Our target is a NifU N-terminal domain-containing protein from Hyphomicrobiales, associated with the NIF system of iron-sulfur cluster assembly. The site is a helical stretch and the loop that follows it.

The target sequence, possibly one domain of the protein: MSDNIYSDKILEYAAHISRIGRLNNPDATSKKQAHPCGSTITVDLKVEDHIVIDFAHEIHACVLGQASASLLASHIIGQTTQDLKILRKVIYQMLTQDGPSPQAPFEDFSCLQPIKDYKVRHAATLLPFDATIDCIQQIEENKCSNHSFDKKK

Our starting binder, a 123-residue nanobody: QLQLQESGPGLVKPSETLSLTCTVSGGSVSDSAYYWGWIRQPPGKGLEWIGDINRLAGPNYNPSLENRVTISVDTSKNQFSLKLSSVTAADTAVYYCARSDEFGLKGLLNDVRGQGTLVTVSS

The predicted pose of the binder on its target:
């Protein structure tokens, strides 16, 4: 079977997913489900000084969702939370709005670009990013809350 | 405070390349949250988006101009630039550099804009 969306890169990433599991003491956890396919992910994230220092995930998805999760897991350590928010935006535009593929250091994510033509797969492809952004939002909300209460005193 | 300042020649001959630079102070062109780009206003006409660039998304150009336009970034000088090749009288306009924290400058939505510089294309 030969489909242009199942490139060697997609298959390689889907076959070698790093960071499967859970963190002992995450700063945030997010569980998300993609509709209509029903794929799920749980993401645990630790962030220090706006930089991701640890990440773990459990994913139940098609090959394309697995490749997407694997890409993120392979590149997320050391990235700023700001760059990850923008990365999700760029991937969303690439899939849904004919946007360009991401620049360095995320060039490998260009292997997701052919998925733009398969709308039913977009939600599963975005799922790892959506869960990660939710974790970042939880962390920022907690730090803002703690800063307002604790630091002013 | 973020400030943007255009620089470059105000007169360009037909068929040559229009070249402008925008100097950024009070911020960084490498900040991935922002799109940095160019818009222009021909005499007596509305604003027209030329293109923009983001560190993670790369360049995005107005399709009507894309075969003639290049936008680039020089991080060491904290500048970004416009080159528009093969100009004609139709390219005479006030050119503005701008920043946006939205999905680029295509909607002409920006939060910071330079003062503008008139570029005249004439023999």

Numbering runs sequentially along each chain, with no antibody scheme. Every structure and outcome here is computed, and none is measured.

At the outset, the binder's CDR1 hydrogen-bonds to target D83 through S32 and rests A33 against target Q82. In CDR2, R55 forms a salt bridge with target D83, while L56 nestles against target D83, I86 and F106 and pairs its backbone with that of target Q103. In CDR3, F103 lies against target K89 and Q93.

## Variant 1

We begin with Y35S+N54I+G58Y+E102D. The old residues only graze target Q93, I86, Q103 and K89, respectively. The variant ranks worse and has no reliable placement on the target. Even marginal positions seem to matter, though we cannot tell which.

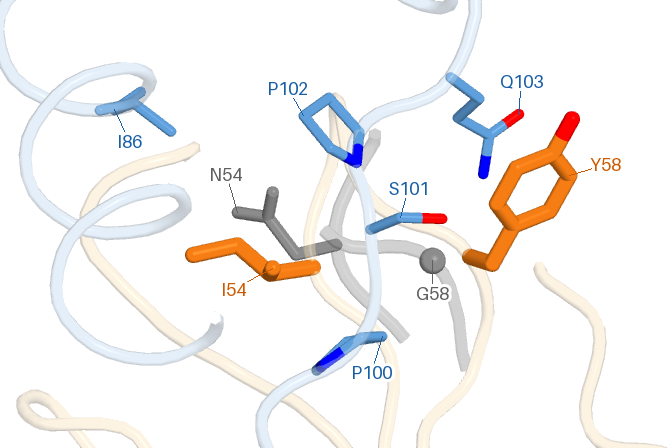
G58Y and N54I near target I86 and P100 to Q103, with old side chains gray, new ones orange and target residues blue. The close-ups each come from a single predicted structure, whose polar contacts are dashed; the text follows the consensus of the predictions, so the two can differ.

## Variant 2

S32M+R55E+D101Y+F103W changes both polar partners of target D83, along with binder D101, which brushes target K89, and binder F103, which leans on target K89 and Q93. Predicted binding is far weaker, with no dependable complex. A glutamate facing target D83 would plausibly be repelled, but that is only one of four edits.

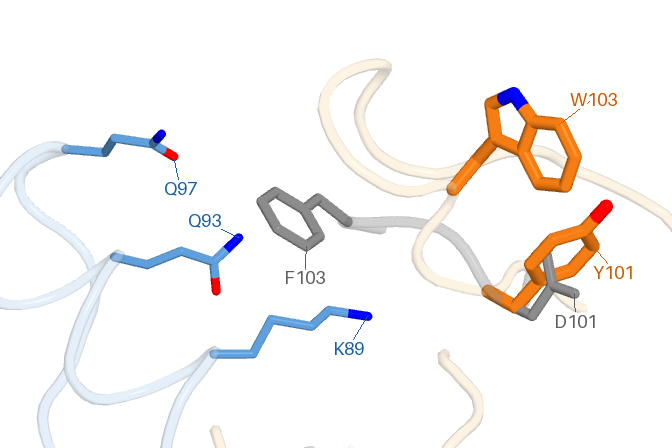
F103W and D101Y, overlaid on the earlier complex, with target K89, Q93 and Q97.

## Variant 3

S32F+A33Y+R55L+L56G replaces the CDR1 and CDR2 residues that meet target Q82, D83, I86, Q103 and F106. It ranks far worse, and its position on the target is uncertain. Leucine cannot make a salt bridge and glycine has no side chain to bury, so several losses probably add up.

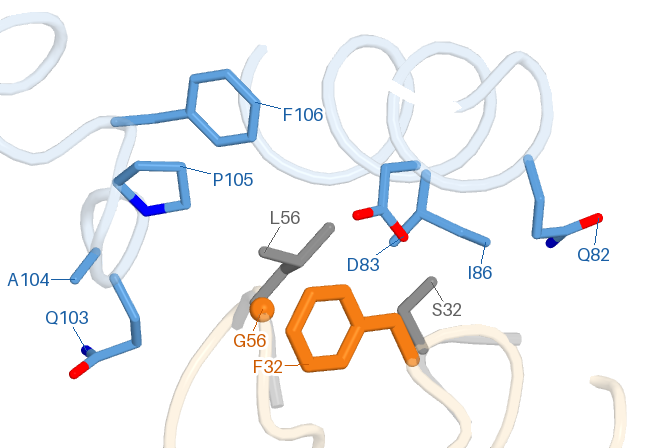
L56G and S32F, overlaid on the earlier complex, with target Q82, D83, I86, Q103 and F106.

## Variant 4

Now consider F103L alone, replacing the ring that lies against target K89 and Q93. The edit is predicted to be tolerated, ranking about the same, and we keep the starting design. Leucine retains the contact with target K89 but not Q93, which suggests that the ring is dispensable.

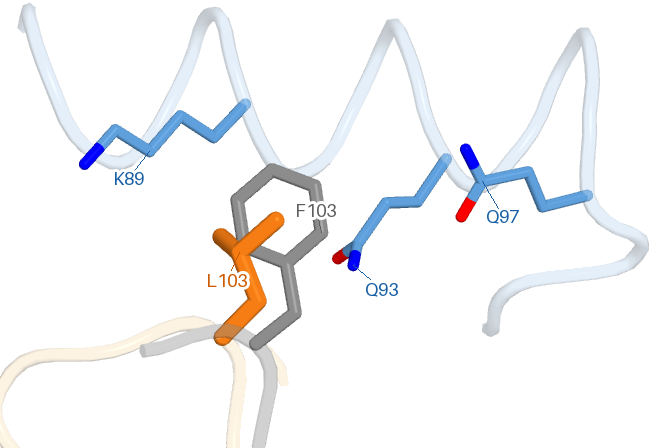
F103L beside target K89, Q93 and Q97.

## Variant 5

In G58R+E102I, the outgoing glycine just reaches target Q103, and the glutamate just reaches target K89. The pair ranks better and becomes the working design.

Binder R58 hydrogen-bonds to target S101, including backbone to backbone, while binder I102 has no persistent contact. Binder N54 and R55 gain backbone hydrogen bonds with target Q103, and binder S32 gains a hydrogen bond to target Q82. A closer fit of CDR2 along the target loop may explain the gain, although neither edit is tested alone.

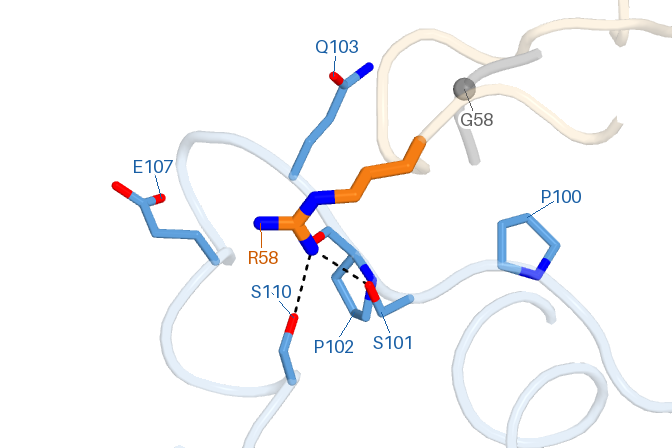
G58R with target P100 to Q103, E107 and S110.

## Variant 6

L56P replaces the leucine that sits against target D83, I86 and F106 and bonds to the backbone of target Q103. It is predicted to be severely damaging, and no convincing complex emerges. Proline has less hydrophobic reach, lacks a backbone NH and constrains the loop, so both packing and backbone pairing could suffer.

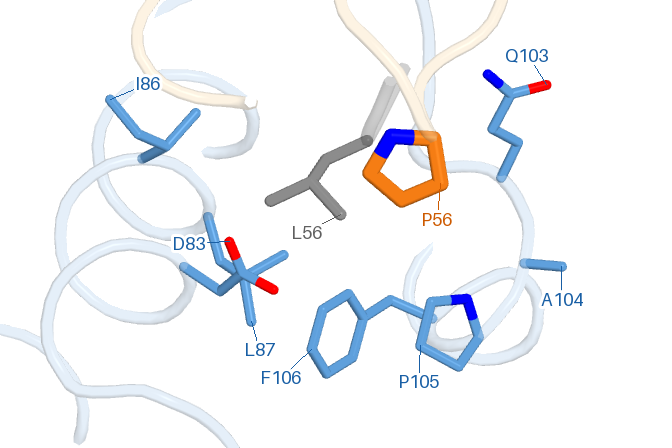
L56P, overlaid on the earlier complex, with target D83, I86, L87, Q103 and F106.

## Variant 7

Next comes S32G+Y35R+F103R+G104V. In the working design, the serine hydrogen-bonds to target Q82 and D83, the tyrosine bonds to target Q93, the phenylalanine rests on that same glutamine, and the glycine has no lasting contact. The variant ranks far worse, without a clear binding orientation. Lost hydrogen bonds and added positive charge near target K89 are both possible causes.

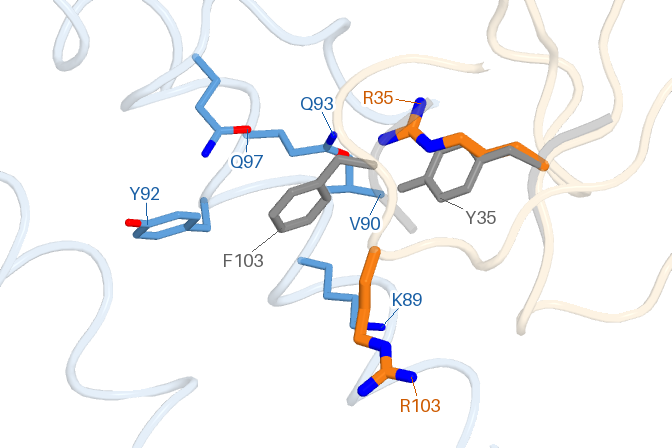
F103R and Y35R, overlaid on the earlier complex, with target K89, V90 and Q93.

## Variant 8

S32P changes only the serine that bonds to target Q82 and D83. Predicted binding is much weaker, and the nanobody cannot be placed with confidence. Proline offers neither a hydroxyl nor a backbone NH, so it probably forfeits those bonds and may also distort CDR1.

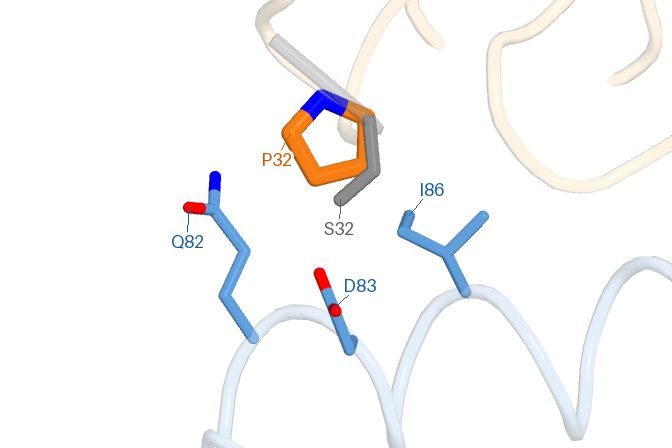
S32P beside target Q82, D83 and I86.

## Variant 9

S32L+Y35R+R55S+D101T exchanges the residues bonding to target Q82, D83, Q93 and Q103, plus an aspartate that skims target K89. It ranks far worse and yields no trustworthy interface. Removing both polar partners of target D83 is a likely contributor.

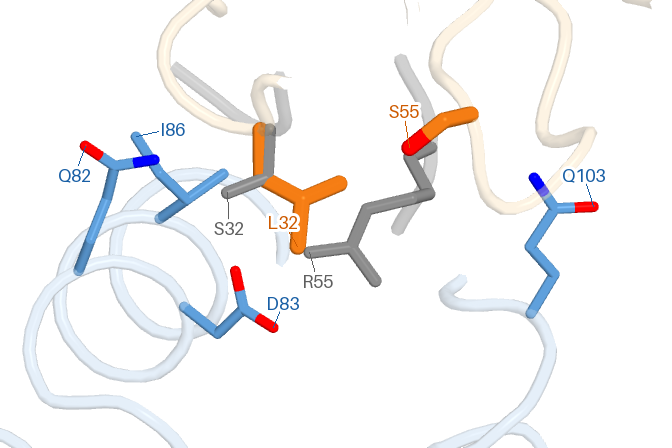
S32L and R55S, overlaid on the earlier complex, with target Q82, D83, I86 and Q103.

## Variant 10

L105E alters a CDR3 leucine that has no consistent contact with the target. The edit is predicted to be advantageous, and we carry it into the working design.

The glutamate forms a salt bridge with target K89, so complementary charge is the likely reason. The surroundings shift too: binder S32 settles against target I86, binder I102 now meets target I86 and K89, and binder F103 leaves target Q93 and lies along target K85, I86 and K89.

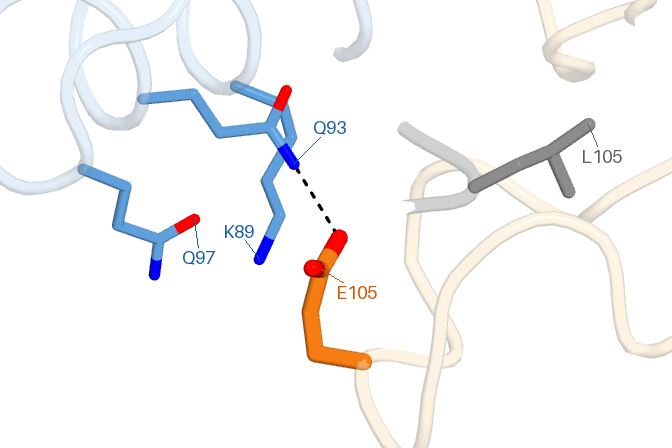
L105E with target K89, Q93 and Q97, the old binder overlaid on the new complex.

## Variant 11

Take S32V+N54D+R55K+I102N. The serine meets target D83 and I86, the asparagine and arginine bond to target Q103, the arginine also pairs with target D83, and the isoleucine presses on target I86 and K89. Predicted binding is far weaker, with no well-defined complex. Keeping a positive charge at binder position 55 is not enough here, perhaps because the serine hydroxyl and a hydrophobic contact disappear together.

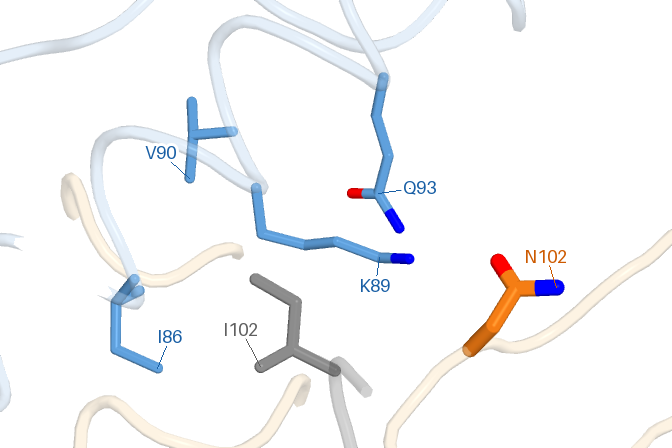
I102N, overlaid on the earlier complex, with target I86, K89, V90 and Q93.

## Variant 12

In A33L+S100G+F103L+L108G, the old alanine lightly touches target Q82 and I86, and the phenylalanine covers target K85, I86 and K89. Binder S100 and L108 make no regular contact. This variant ranks better, and all four edits enter the working design.

Binder L33 still only grazes the target, binder L103 keeps target I86 and K89, and neither glycine finds a steady partner. The contacts do not explain the gain.

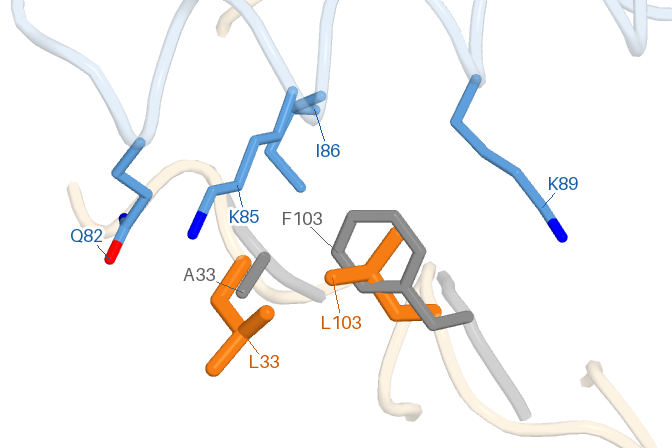
F103L and A33L with target Q82, K85, I86 and K89.

## Variant 13

S32P+Y35A replaces the serine that bonds to target Q82 and D83 and touches target I86, and the tyrosine that bonds to target Q93. The pair is predicted to be highly damaging. Proline merely brushes the serine's partners, alanine holds no contact, and binder L103 loses target K89. Since S32P was already very costly alone, it may account for much of this.

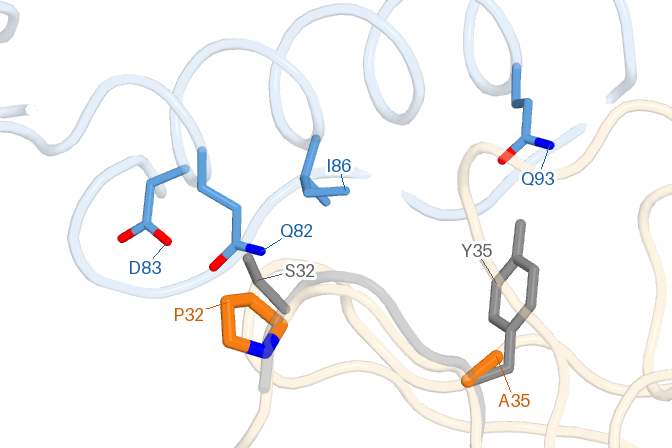
S32P and Y35A with target Q82, D83, I86 and Q93.

## Variant 14

D31E+S32Y+A57R+I102Y spans all three CDRs. By now binder D31 bonds to target Q82, as does its neighbor S32, and binder A57 rests on target V90 with a backbone hydrogen bond to target Q103. Binder I102 meets target I86 and K89. The variant ranks far worse, and its placement is unresolved. Every replacement is larger, so crowding is a reasonable guess.

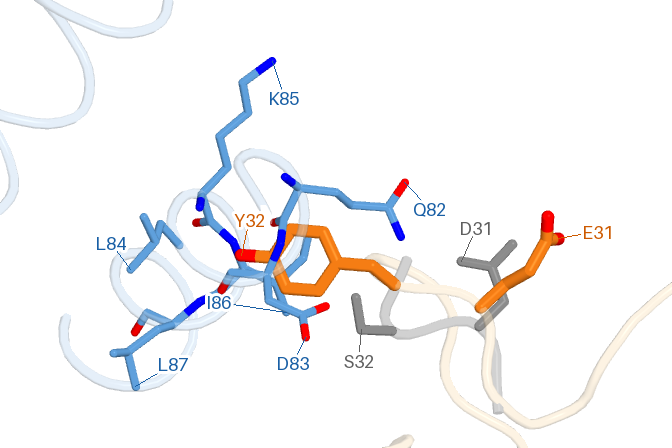
S32Y and D31E, overlaid on the earlier complex, with target Q82 to L87.

## Variant 15

S32T+L56I+I102R+L103E edits four residues around target I86, which between them also contact target Q82, D83, K89, Q103 and F106. Predicted binding is much weaker, and no reliable arrangement appears. Charged side chains may suit the hydrophobic CDR3 contact poorly, though the branching of threonine and isoleucine close to the backbone could also interfere.

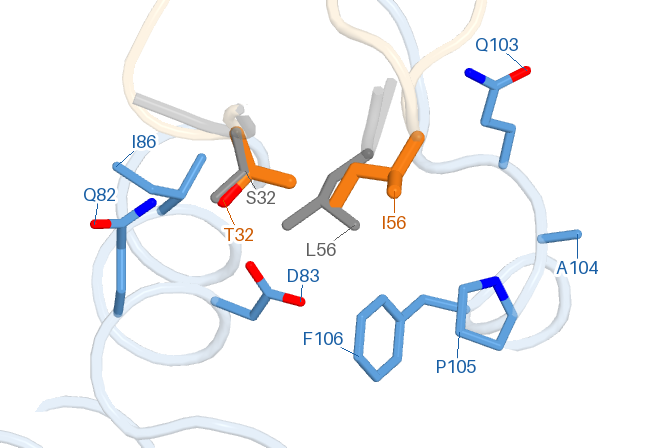
L56I and S32T, overlaid on the earlier complex, with target Q82, D83, I86, Q103 and F106.

## Variant 16

With L33S+N54L+I102E+L103F, we change a faint contact with target Q82 and I86, a hydrogen-bond partner of target Q103, and both residues lying on target I86 and K89. It ranks far worse, leaving the interface uncertain. Phenylalanine served at binder position 103 earlier, so suspicion falls more on the other edits, especially N54L and I102E.

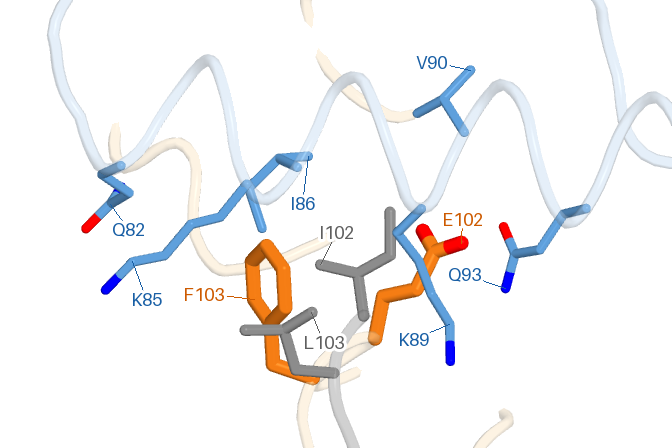
I102E and L103F, overlaid on the earlier complex, with target K85, I86, K89 and V90.

## Variant 17

N54D+R55H+A57T+L103Q changes three CDR2 partners of target Q103, two of which also meet target D83 or V90, and the leucine on target I86 and K89. The set is predicted to be very damaging, with no credible docking. Histidine, shorter and mostly neutral, is probably a poor partner for target D83, but its effect is not isolated.

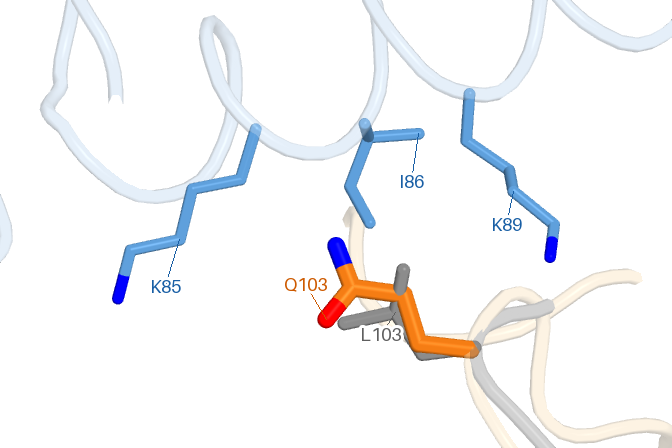
L103Q, overlaid on the earlier complex, with target K85, I86 and K89.

## Variant 18

R55N replaces just the arginine that forms a salt bridge with target D83 and a backbone hydrogen bond with target Q103. It ranks far worse, and the nanobody has no assured position. Asparagine lacks arginine's charge and reach, which points to the salt bridge as an anchor.

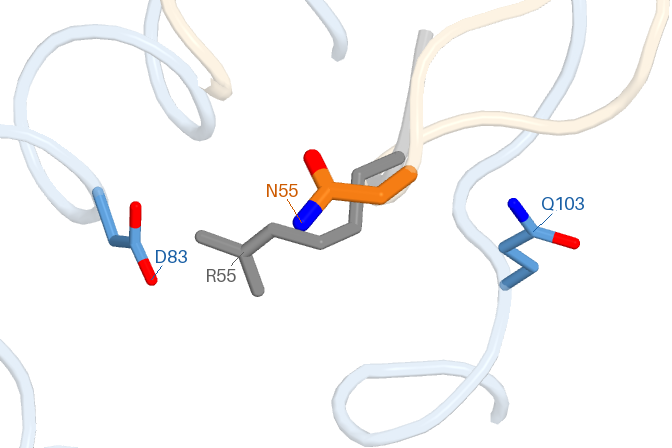
R55N, overlaid on the earlier complex, with target D83 and Q103.

## The resulting design

The best design overall is variant 12, which ranks far better than the start and has a confidently predicted interface. It carries A33L+G58R+S100G+E102I+F103L+L105E+L108G.

Its sequence: QLQLQESGPGLVKPSETLSLTCTVSGGSVSDSLYYWGWIRQPPGKGLEWIGDINRLARPNYNPSLENRVTISVDTSKNQFSLKLSSVTAADTAVYYCARGDILGEKGGLNDVRGQGTLVTVSS

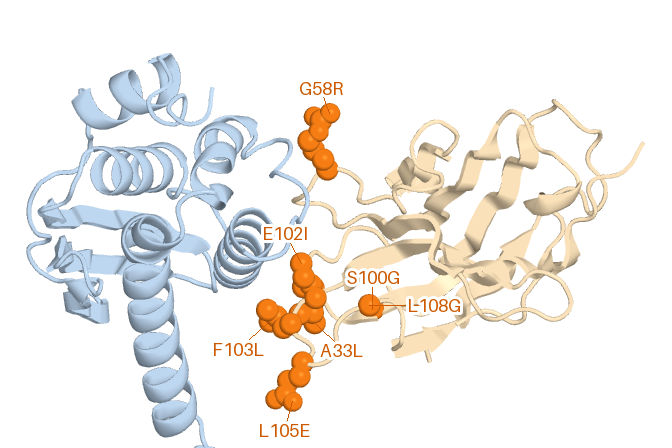
The whole final complex, with the target pale blue, the binder pale orange and side chains that differ from the start as orange spheres.

So what does this target want? The predictions favor a core of three binder residues: a small hydrogen-bonding S32 at target Q82 and D83, a long, positive R55 at target D83, and a hydrophobic L56 against target I86 and F106. Around them, binder N54 to R58 follow the target loop through backbone hydrogen bonds, while binder D31 and Y35 supply polar partners for target Q82 and Q93.

In CDR3, they favor hydrophobic side chains at 102 and 103, against target I86 and K89, with no need for a ring. They also favor glutamate at binder position 105, although its salt bridge is not among the final design's steady contacts.

They argue against proline at binder positions 32 and 56 and against a short, neutral residue at 55. Less firmly, because those edits come in groups, they also discourage replacing binder Y35 or N54, or making the contacts at binder positions 102 and 103 polar or charged.